The target is the Gll1213 protein from Gloeobacter: MSNAVGRSRPVSGNAAEPGAGSLQQAVAVDNYRAIKVLSIQFSLSRKQVKEIFGISERTQYRYERENPMLKPSVGDRLKRFRRILTQAVDLFEDEGEAERWLASSKVDLEGLAPLDLLGTDEGSKRVEQMLYRAEYGIFG

The starting design is an 84-residue minibinder: MLSTEDKLEIMEKLKELDKFIEKGATLEEGKESARDIAKYFMKEFEGSDEEVVELFREVVENLDKIESKEELRKMLALVYIRYN

Modelled complex:
Amino acid sequence: MSNAVGRSRPVSGNAAEPGAGSLQQAVAVDNYRAIKVLSIQFSLSRKQVKEIFGISERTQYRYERENPMLKPSVGDRLKRFRRILTQAVDLFEDEGEAERWLASSKVDLEGLAPLDLLGTDEGSKRVEQMLYRAEYGIFG
Amino acid sequence: MLSTEDKLEIMEKLKELDKFIEKGATLEEGKESARDIAKYFMKEFEGSDEEVVELFREVVENLDKIESKEELRKMLALVYIRYN
């Protein structure tokens, strides 16, 4: 069978593009790089990545080399984190201000930052409530 | 970085202002009080915490754009949650 028809680029044009693979995996497909990007953005320690996303420090080293697809439980934590970040950015209308708010200690959280609560569903709901109350001018 | 005592002072003043607005202050009375509070904190933190000064300067600059008590209360709540 001649490969004359095979001069069409079989799969080379539809494979993940190098640049698209990296950025698209952070945006469209949830691989470990999506978490790595957030860890850099928020200057998260390995301990914080473990607490927020449920990835042991040892596993983080391996995932940095392998960039695997995220397990569903980790993916759910990433979705929760992104939802809260989006809510904060929408409220403040400023990505930098939202980031600083999430990272800053709060009197109402007994000195913890909102980021410190994002390892649990209960803590995450508490942060969502704080943002919701501010959106509607409810002092709490 | 603000001390806990400084944060509490800011939070308390904002709560007092919100209560003033809730209890029937006019929009313009609320704006006047917000301006006074913002300038007080700008002066208090000038030279010691420029992030606080900049935040309250922005409050003062944006008061003219506020057209309702609801908008004013939302702006104040956004400042409050920064320090809560």

The site combines helical target residues, including L91, F92, W101 and A134, with loop residues, including V107, D108, G137 and F139. The binder meets it with helix 1, helix 4 and its C-terminal residue. Below, residues numbered up to 84 are the binder's, and higher numbers are the target's.

All structures and shifts in binding are computed, not measured. Each variant is built on and compared with the template, the best design so far.

The binder's terminal N84 lies against D108 and forms backbone hydrogen bonds with V107 and D108. What does N84K do?

The variant ranks lower and has no reliable predicted pose. Lysine has the same backbone, so the small, neutral asparagine side chain probably matters for seating the chain end. N84 stays.

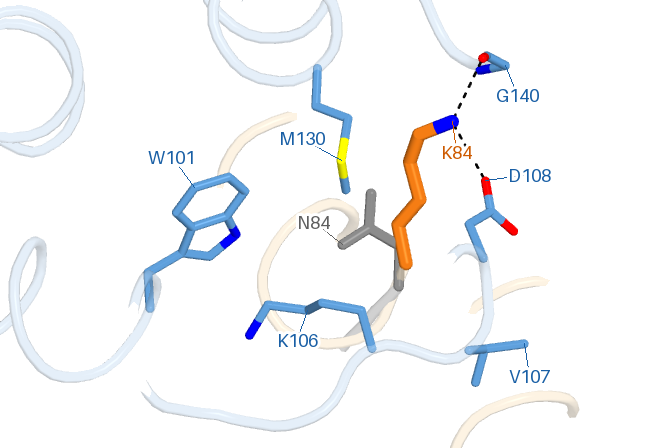
N84K is shown with the old side chain in gray, the new one in orange, and target residues including K106, V107 and D108 in blue. These views use one predicted model apiece and draw its polar contacts as dashes; the text counts only contacts that most of the models share.

E44 in helix 2 has no lasting target contact, while R73 in helix 4 grazes G137 and F139. How does E44K/R73K fare?

It is expected to be a stronger binder and becomes the template. The pose shifts, K73 settles against G137, and L78 leaves F92. Lysine may fit better beside the target loop, or the added positive charge at 44 may help; the two effects cannot be separated.

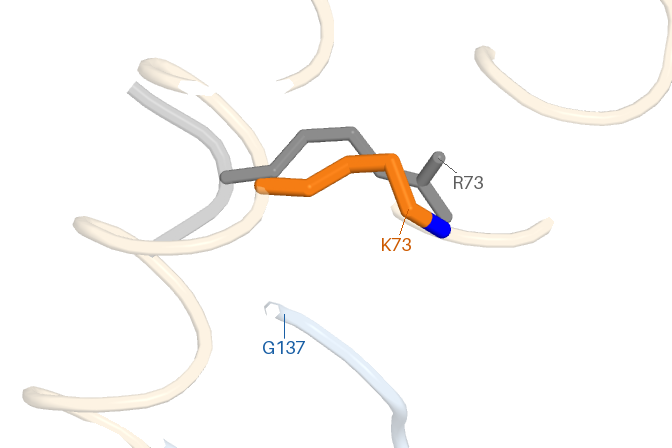
R73K is shown beside target G137.

K15 in helix 1 brushes F139, and K73 now rests on G137. What follows from K15E/K73L?

This pair ranks lower and is dropped. E15 makes no stable contact, and L73 only skims G137 and F139. Hydrogen bonds appear from K7 to S105 and R82 to K106, but Y80 loses its bond to D108 and L14 leaves F139. Removing positive charge near the target loop may be the cost.

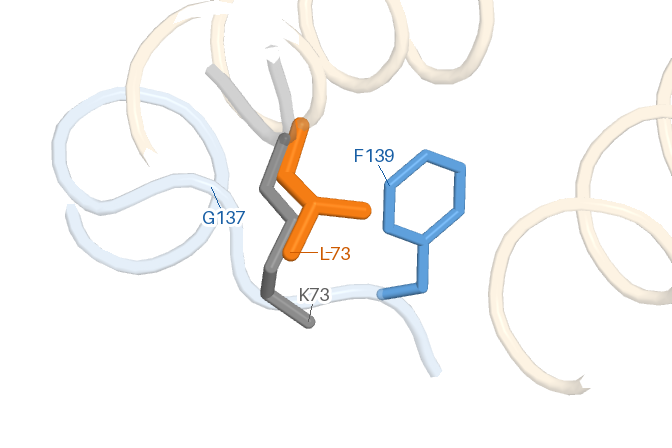
K73L appears with target G137 and F139.

K73 contacts G137, L76 in helix 4 lies against F139, and N84 holds the backbone of V107 and D108. What happens with K73R/L76Y/N84Y?

The variant is expected to be a far weaker binder, and it cannot be placed on the target with confidence. Arginine at 73 allowed a pose in the starting design, so suspicion falls on the bulky tyrosines, either of which could crowd the interface.

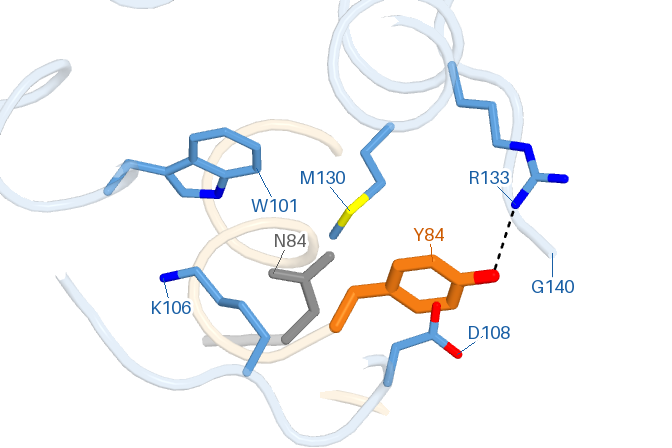
N84Y is shown among target residues including W101, K106, D108 and M130.

In helix 1, T4 lightly touches V107, while E5 has no regular target partner; nor does Y83 in helix 4. Where does T4V/E5K/Y83Q rank?

It ranks higher, and all three changes are carried forward. None of the new side chains holds a target contact. Elsewhere, L78 regains F92, K74 leaves E135, and N84 meets K106 and gains a hydrogen bond to the V107 backbone while losing its backbone pairing with D108. The benefit seems indirect, perhaps through charge or a reseated chain end.

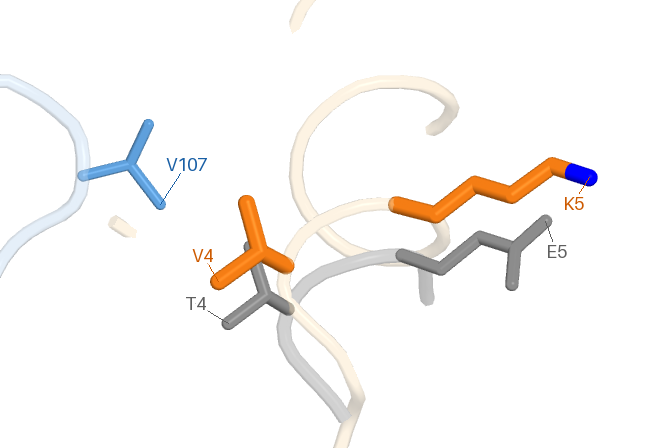
T4V and E5K are shown with target V107.

L8 in helix 1 rests on V107. K15 grazes F139, and K73 now only skims G137 and F139. What is the effect of L8A/K15Y/K73E?

The variant ranks far lower. Y15 lies against F139, but A8 no longer reaches V107, and E73 remains at the margin. The lost contact at 8 or the more negative surface could outweigh the new aromatic contact.

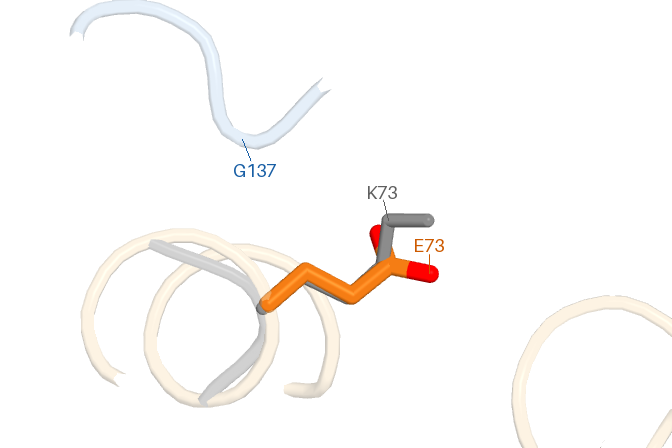
K73E is drawn next to target G137.

With K15 making only glancing contact with F139, what does K15E do alone?

It is expected to give a much weaker binder. E15 still grazes F139 and K73 closes on G137, but the hydrogen bond from Y80 to D108 disappears. Here the loss belongs to one change. K15 shows no salt bridge, so longer-range electrostatics is a plausible cause: glutamate may be repelled by a site that includes D108 and E135.

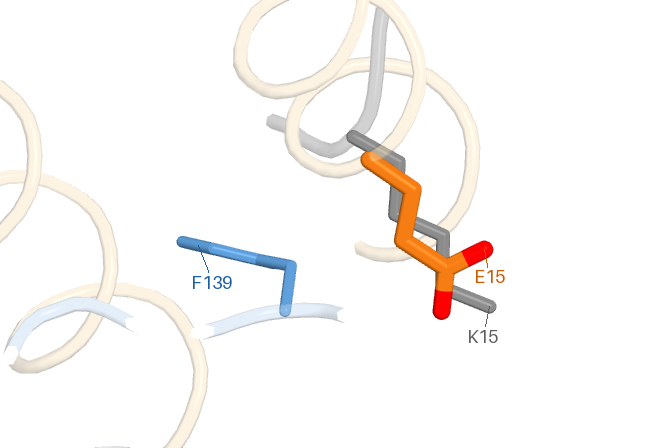
K15E is shown beside target F139.

L17 in helix 1 has no persistent contact with the target. How does L17A compare with the template?

It ranks lower and is set aside. A17 also stays off the target, yet D18 gains I138 and K74 forms a salt bridge with E135, while L76 and A77 lose F139 and L78 loses F92. Shortening the leucine may alter how the binder's helices fit together, at the expense of hydrophobic contacts.

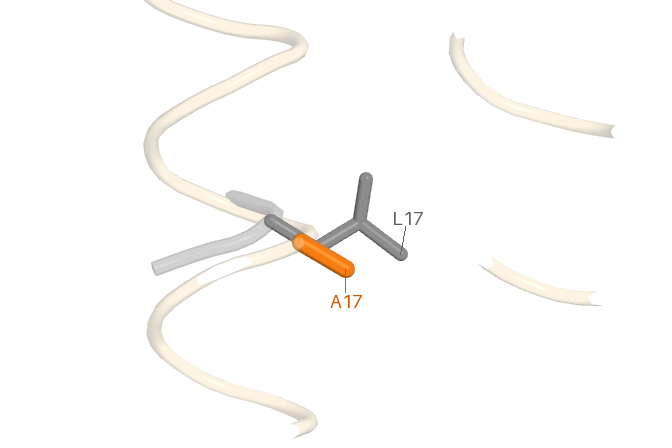
L17A is shown with no target residue near enough to draw.

I81 in helix 4 nestles among L91, F92, W101, L131 and A134, with a backbone hydrogen bond to W101, while K15 brushes F139. What comes of K15T/I81F?

The variant ranks far lower, with no dependable pose. A phenyl ring may be too large for the hollow that isoleucine fills, although the loss of K15 could also contribute.

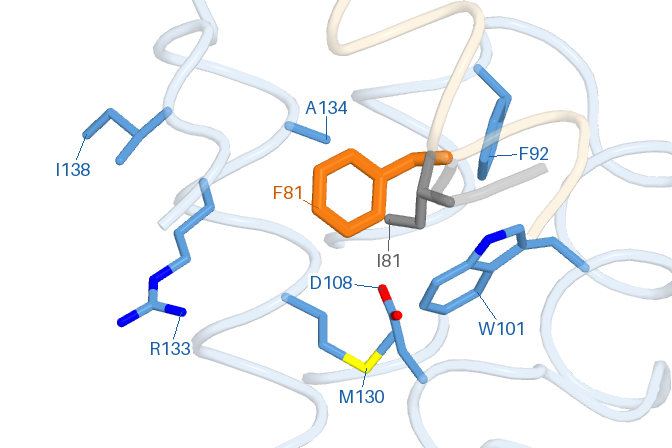
I81F is shown among target residues including F92, W101, M130 and A134.

L8 lies against V107. What happens with L8K?

The result is expected to be a stronger binder and becomes the template. K8 keeps the contact with V107, so the contacts alone do not explain the gain. Lysine's hydrocarbon stem can probably stand in for leucine while its tip adds a favorable positive charge.

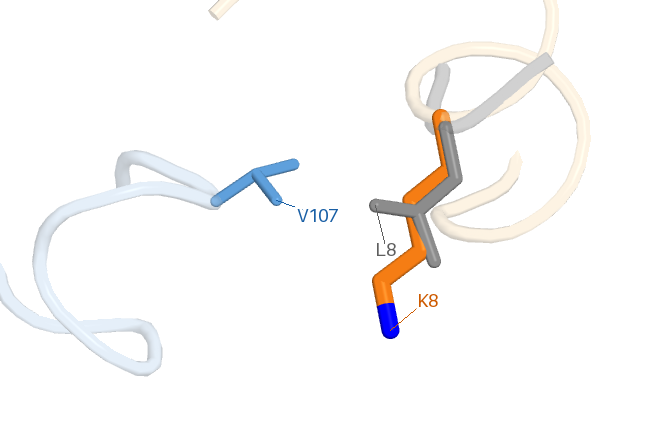
L8K appears beside target V107.

K15 skims F139, and G30 in helix 2 has no regular target partner. How does K15E/G30A fare?

It ranks far lower. E15 still skims F139, and A30 stays out of the interface. The charge reversal was enough for a large loss by itself, so this pairing says little about G30A.

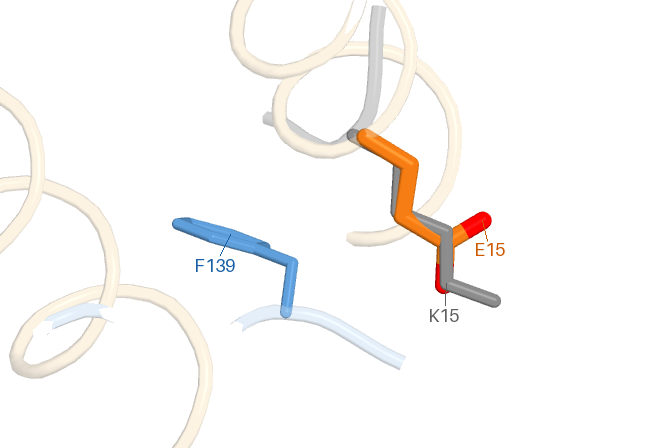
The K15E change is drawn with target F139.

L78 in helix 4 leans on L91 and F92, and K15 sits at the edge of F139. What does K15D/L78F do?

This variant is expected to be a far weaker binder. D15 remains marginal, and F78 touches F92 but not L91. I81 loses both of those residues, and R82 loses F92. The larger ring may lift its neighbors off the patch, while aspartate may carry the same penalty as glutamate at 15.

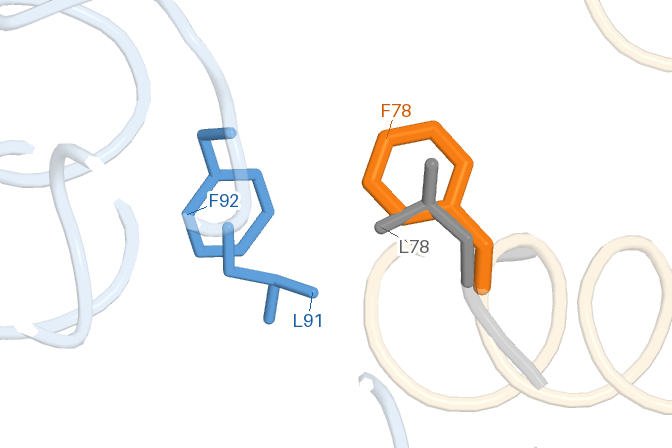
L78F is shown with target L91 and F92.

L76 contacts F139, and its helix 4 neighbor A77 fits against A134, G137 and F139. Where does L76H/A77L rank?

It ranks far lower, and no trustworthy pose emerges. Alanine lets a helix approach closely, so leucine may act as a wedge. Histidine also puts a more polar group beside F139, and either change could be responsible.

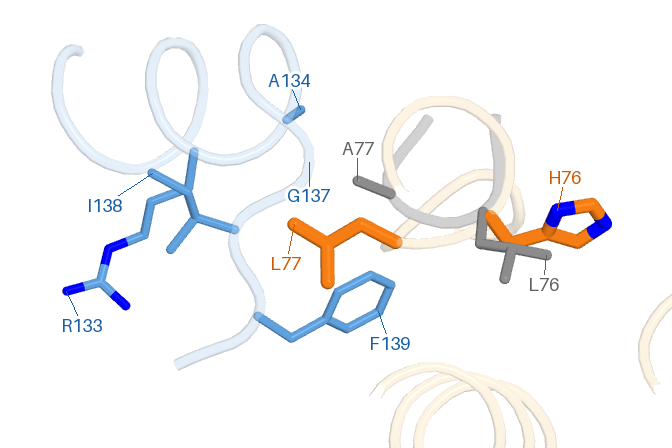
L76H/A77L is laid onto the earlier design's pose, with target residues including A134, G137 and F139.

Neither L17 nor G30 has a lasting target contact. What results from L17A/G30A?

The pair ranks higher and is carried forward. Both alanines stay off the target, while Y80 now also rests against D108. L17A alone lowered the rank of an earlier template, so context matters. Alanine favors a helix more than glycine does, and its added methyl group might offset the volume lost at 17. Without G30A alone, such compensation remains a guess.

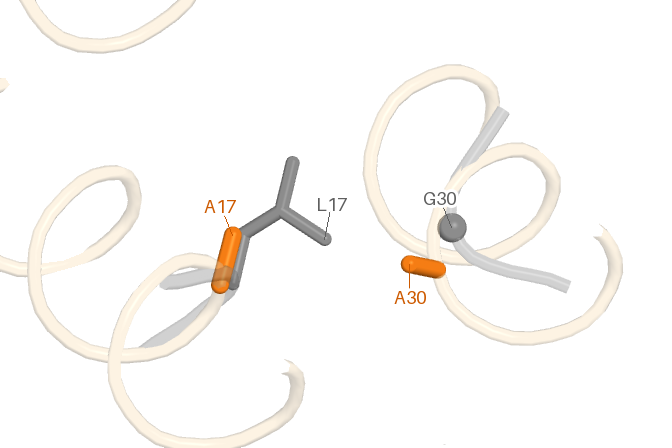
L17A and G30A are shown, with the target too distant to be drawn.

D18 in helix 1 lies against F139. What is the effect of D18Q?

The variant is expected to be a weaker binder. Q18 keeps F139 and adds a hydrogen bond to the G137 backbone, and R82 gains contact with E97. However, K73 leaves G137 and K74 leaves Y136. The longer side chain may win its bond by displacing this part of the target from helix 4.

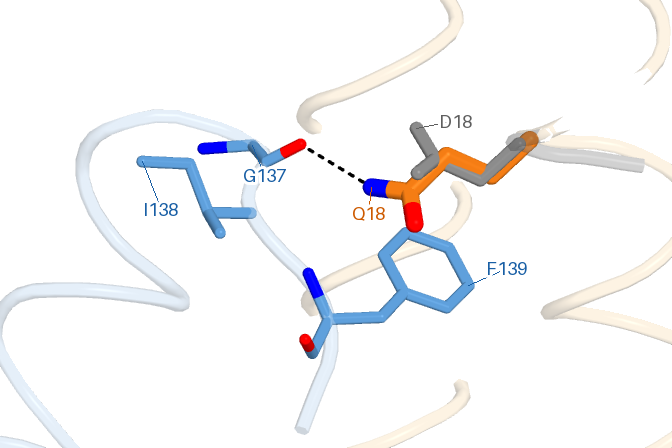
D18Q is shown with target G137, I138 and F139.

In this template K15 rests against F139, while S33 in helix 2 has no stable target contact. How does K15E/S33N compare?

It ranks much lower. E15 retains F139, K19 joins it there, D18 reaches I138, and K74 forms a salt bridge with E135. Meanwhile L14 loses F139, K73 loses G137 and K74 loses Y136. Since position 15 keeps its contact, its charge again looks the likelier problem, though S33N is not tested separately.

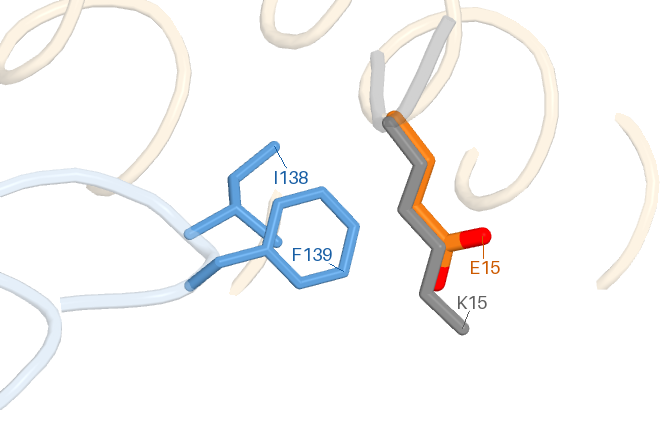
K15E appears with target I138 and F139.

D6 in helix 1, K39 in helix 2 and N62 in helix 3 all lack regular target partners. What does D6E/K39E/N62K do?

It ranks about the same, so the template is kept. The new residues also stay out of the interface, and K73 slips from G137. These positions seem tolerant, unless opposing effects cancel. The slightly more negative net charge brings no clear penalty, suggesting that where a charge sits matters.

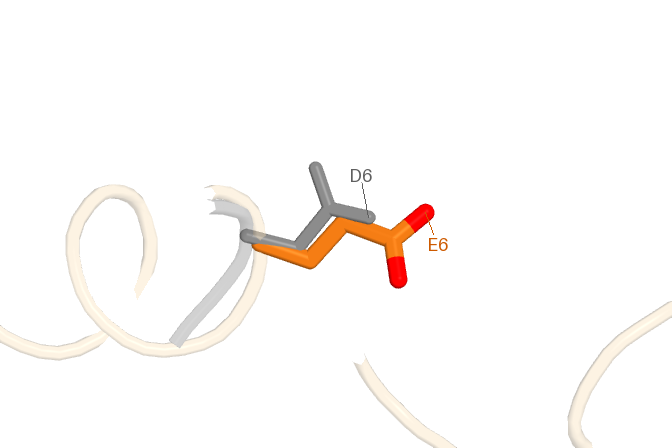
D6E is shown without any target residue in drawing range.

D6 stays off the target, and K15 lies against F139. What follows from D6E/K15E?

A far weaker binder is expected. E6 has no target partner, and E15 still meets F139. K19 gains F139, K74 trades Y136 for E135, and A77 reaches I138, but L14 and L76 both lose F139. K15E is the probable cause, given its effect alone.

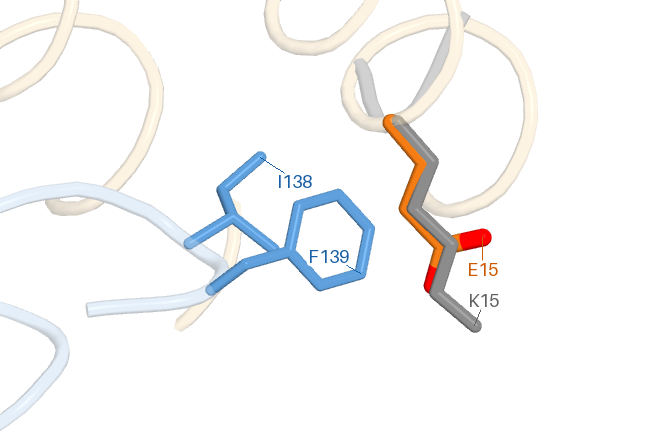
K15E is drawn beside target I138 and F139.

D18 touches F139. N84 lies against K106 and D108, hydrogen bonding to the backbone of V107 and D108 and to the D108 side chain. How does D18M/N84L fare?

It ranks far lower. M18 keeps F139, but L84 has no lasting hold on the target, and K74 leaves Y136. Leucine resembles asparagine in size but lacks its hydrogen-bonding amide, which likely explains the released chain end. D18M may add to the loss.

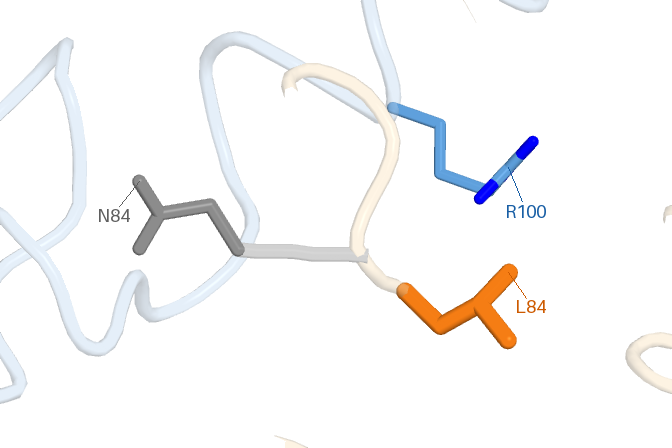
N84L is shown with target R100, the old binder laid onto the new pose.

The best design carries T4V/E5K/L8K/L17A/G30A/E44K/R73K/Y83Q. It ranks far higher than the start and has a confidently predicted interface. Its sequence is: MLSVKDKKEIMEKLKEADKFIEKGATLEEAKESARDIAKYFMKKFEGSDEEVVELFREVVENLDKIESKEELKKMLALVYIRQN

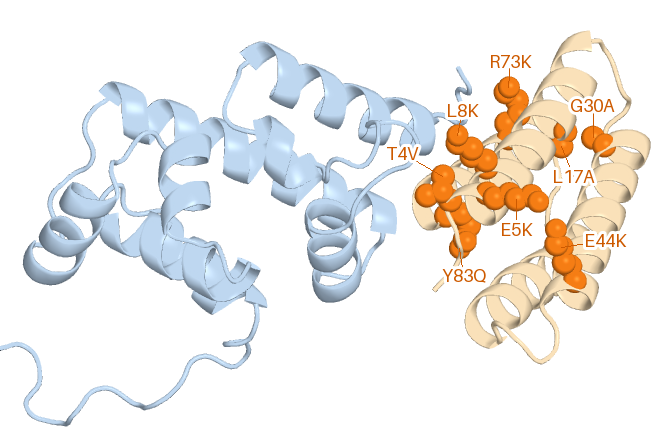
The final complex shows the target in pale blue, the binder in pale orange, and side chains that differ from the start as orange spheres.

Against this target, the predictions favor a closely fitted hydrophobic face on helix 4: small A77 against A134 and G137, aliphatic L78 on L91 and F92, and I81 among L91, F92, W101, L131 and A134. Target F139 is surrounded by L14, K15, D18, L76, A77 and Y80, while K7, K8 and M11 cover V107. Polar contacts complete the interface, with Y80 bonding to D108, R82 pairing with E97, and asparagine at 84 holding the loop from K106 to D108.

At the rim, single changes favor lysine at 8 and 15, and aspartate over glutamine at 18. Lysine at 73 and alanines at 17 and 30 are supported only in combinations. The predictions argue most clearly against an acidic residue at 15 and against replacing N84. Larger side chains at 76, 77, 78 and 81 also look best avoided, though each is tried only alongside other changes.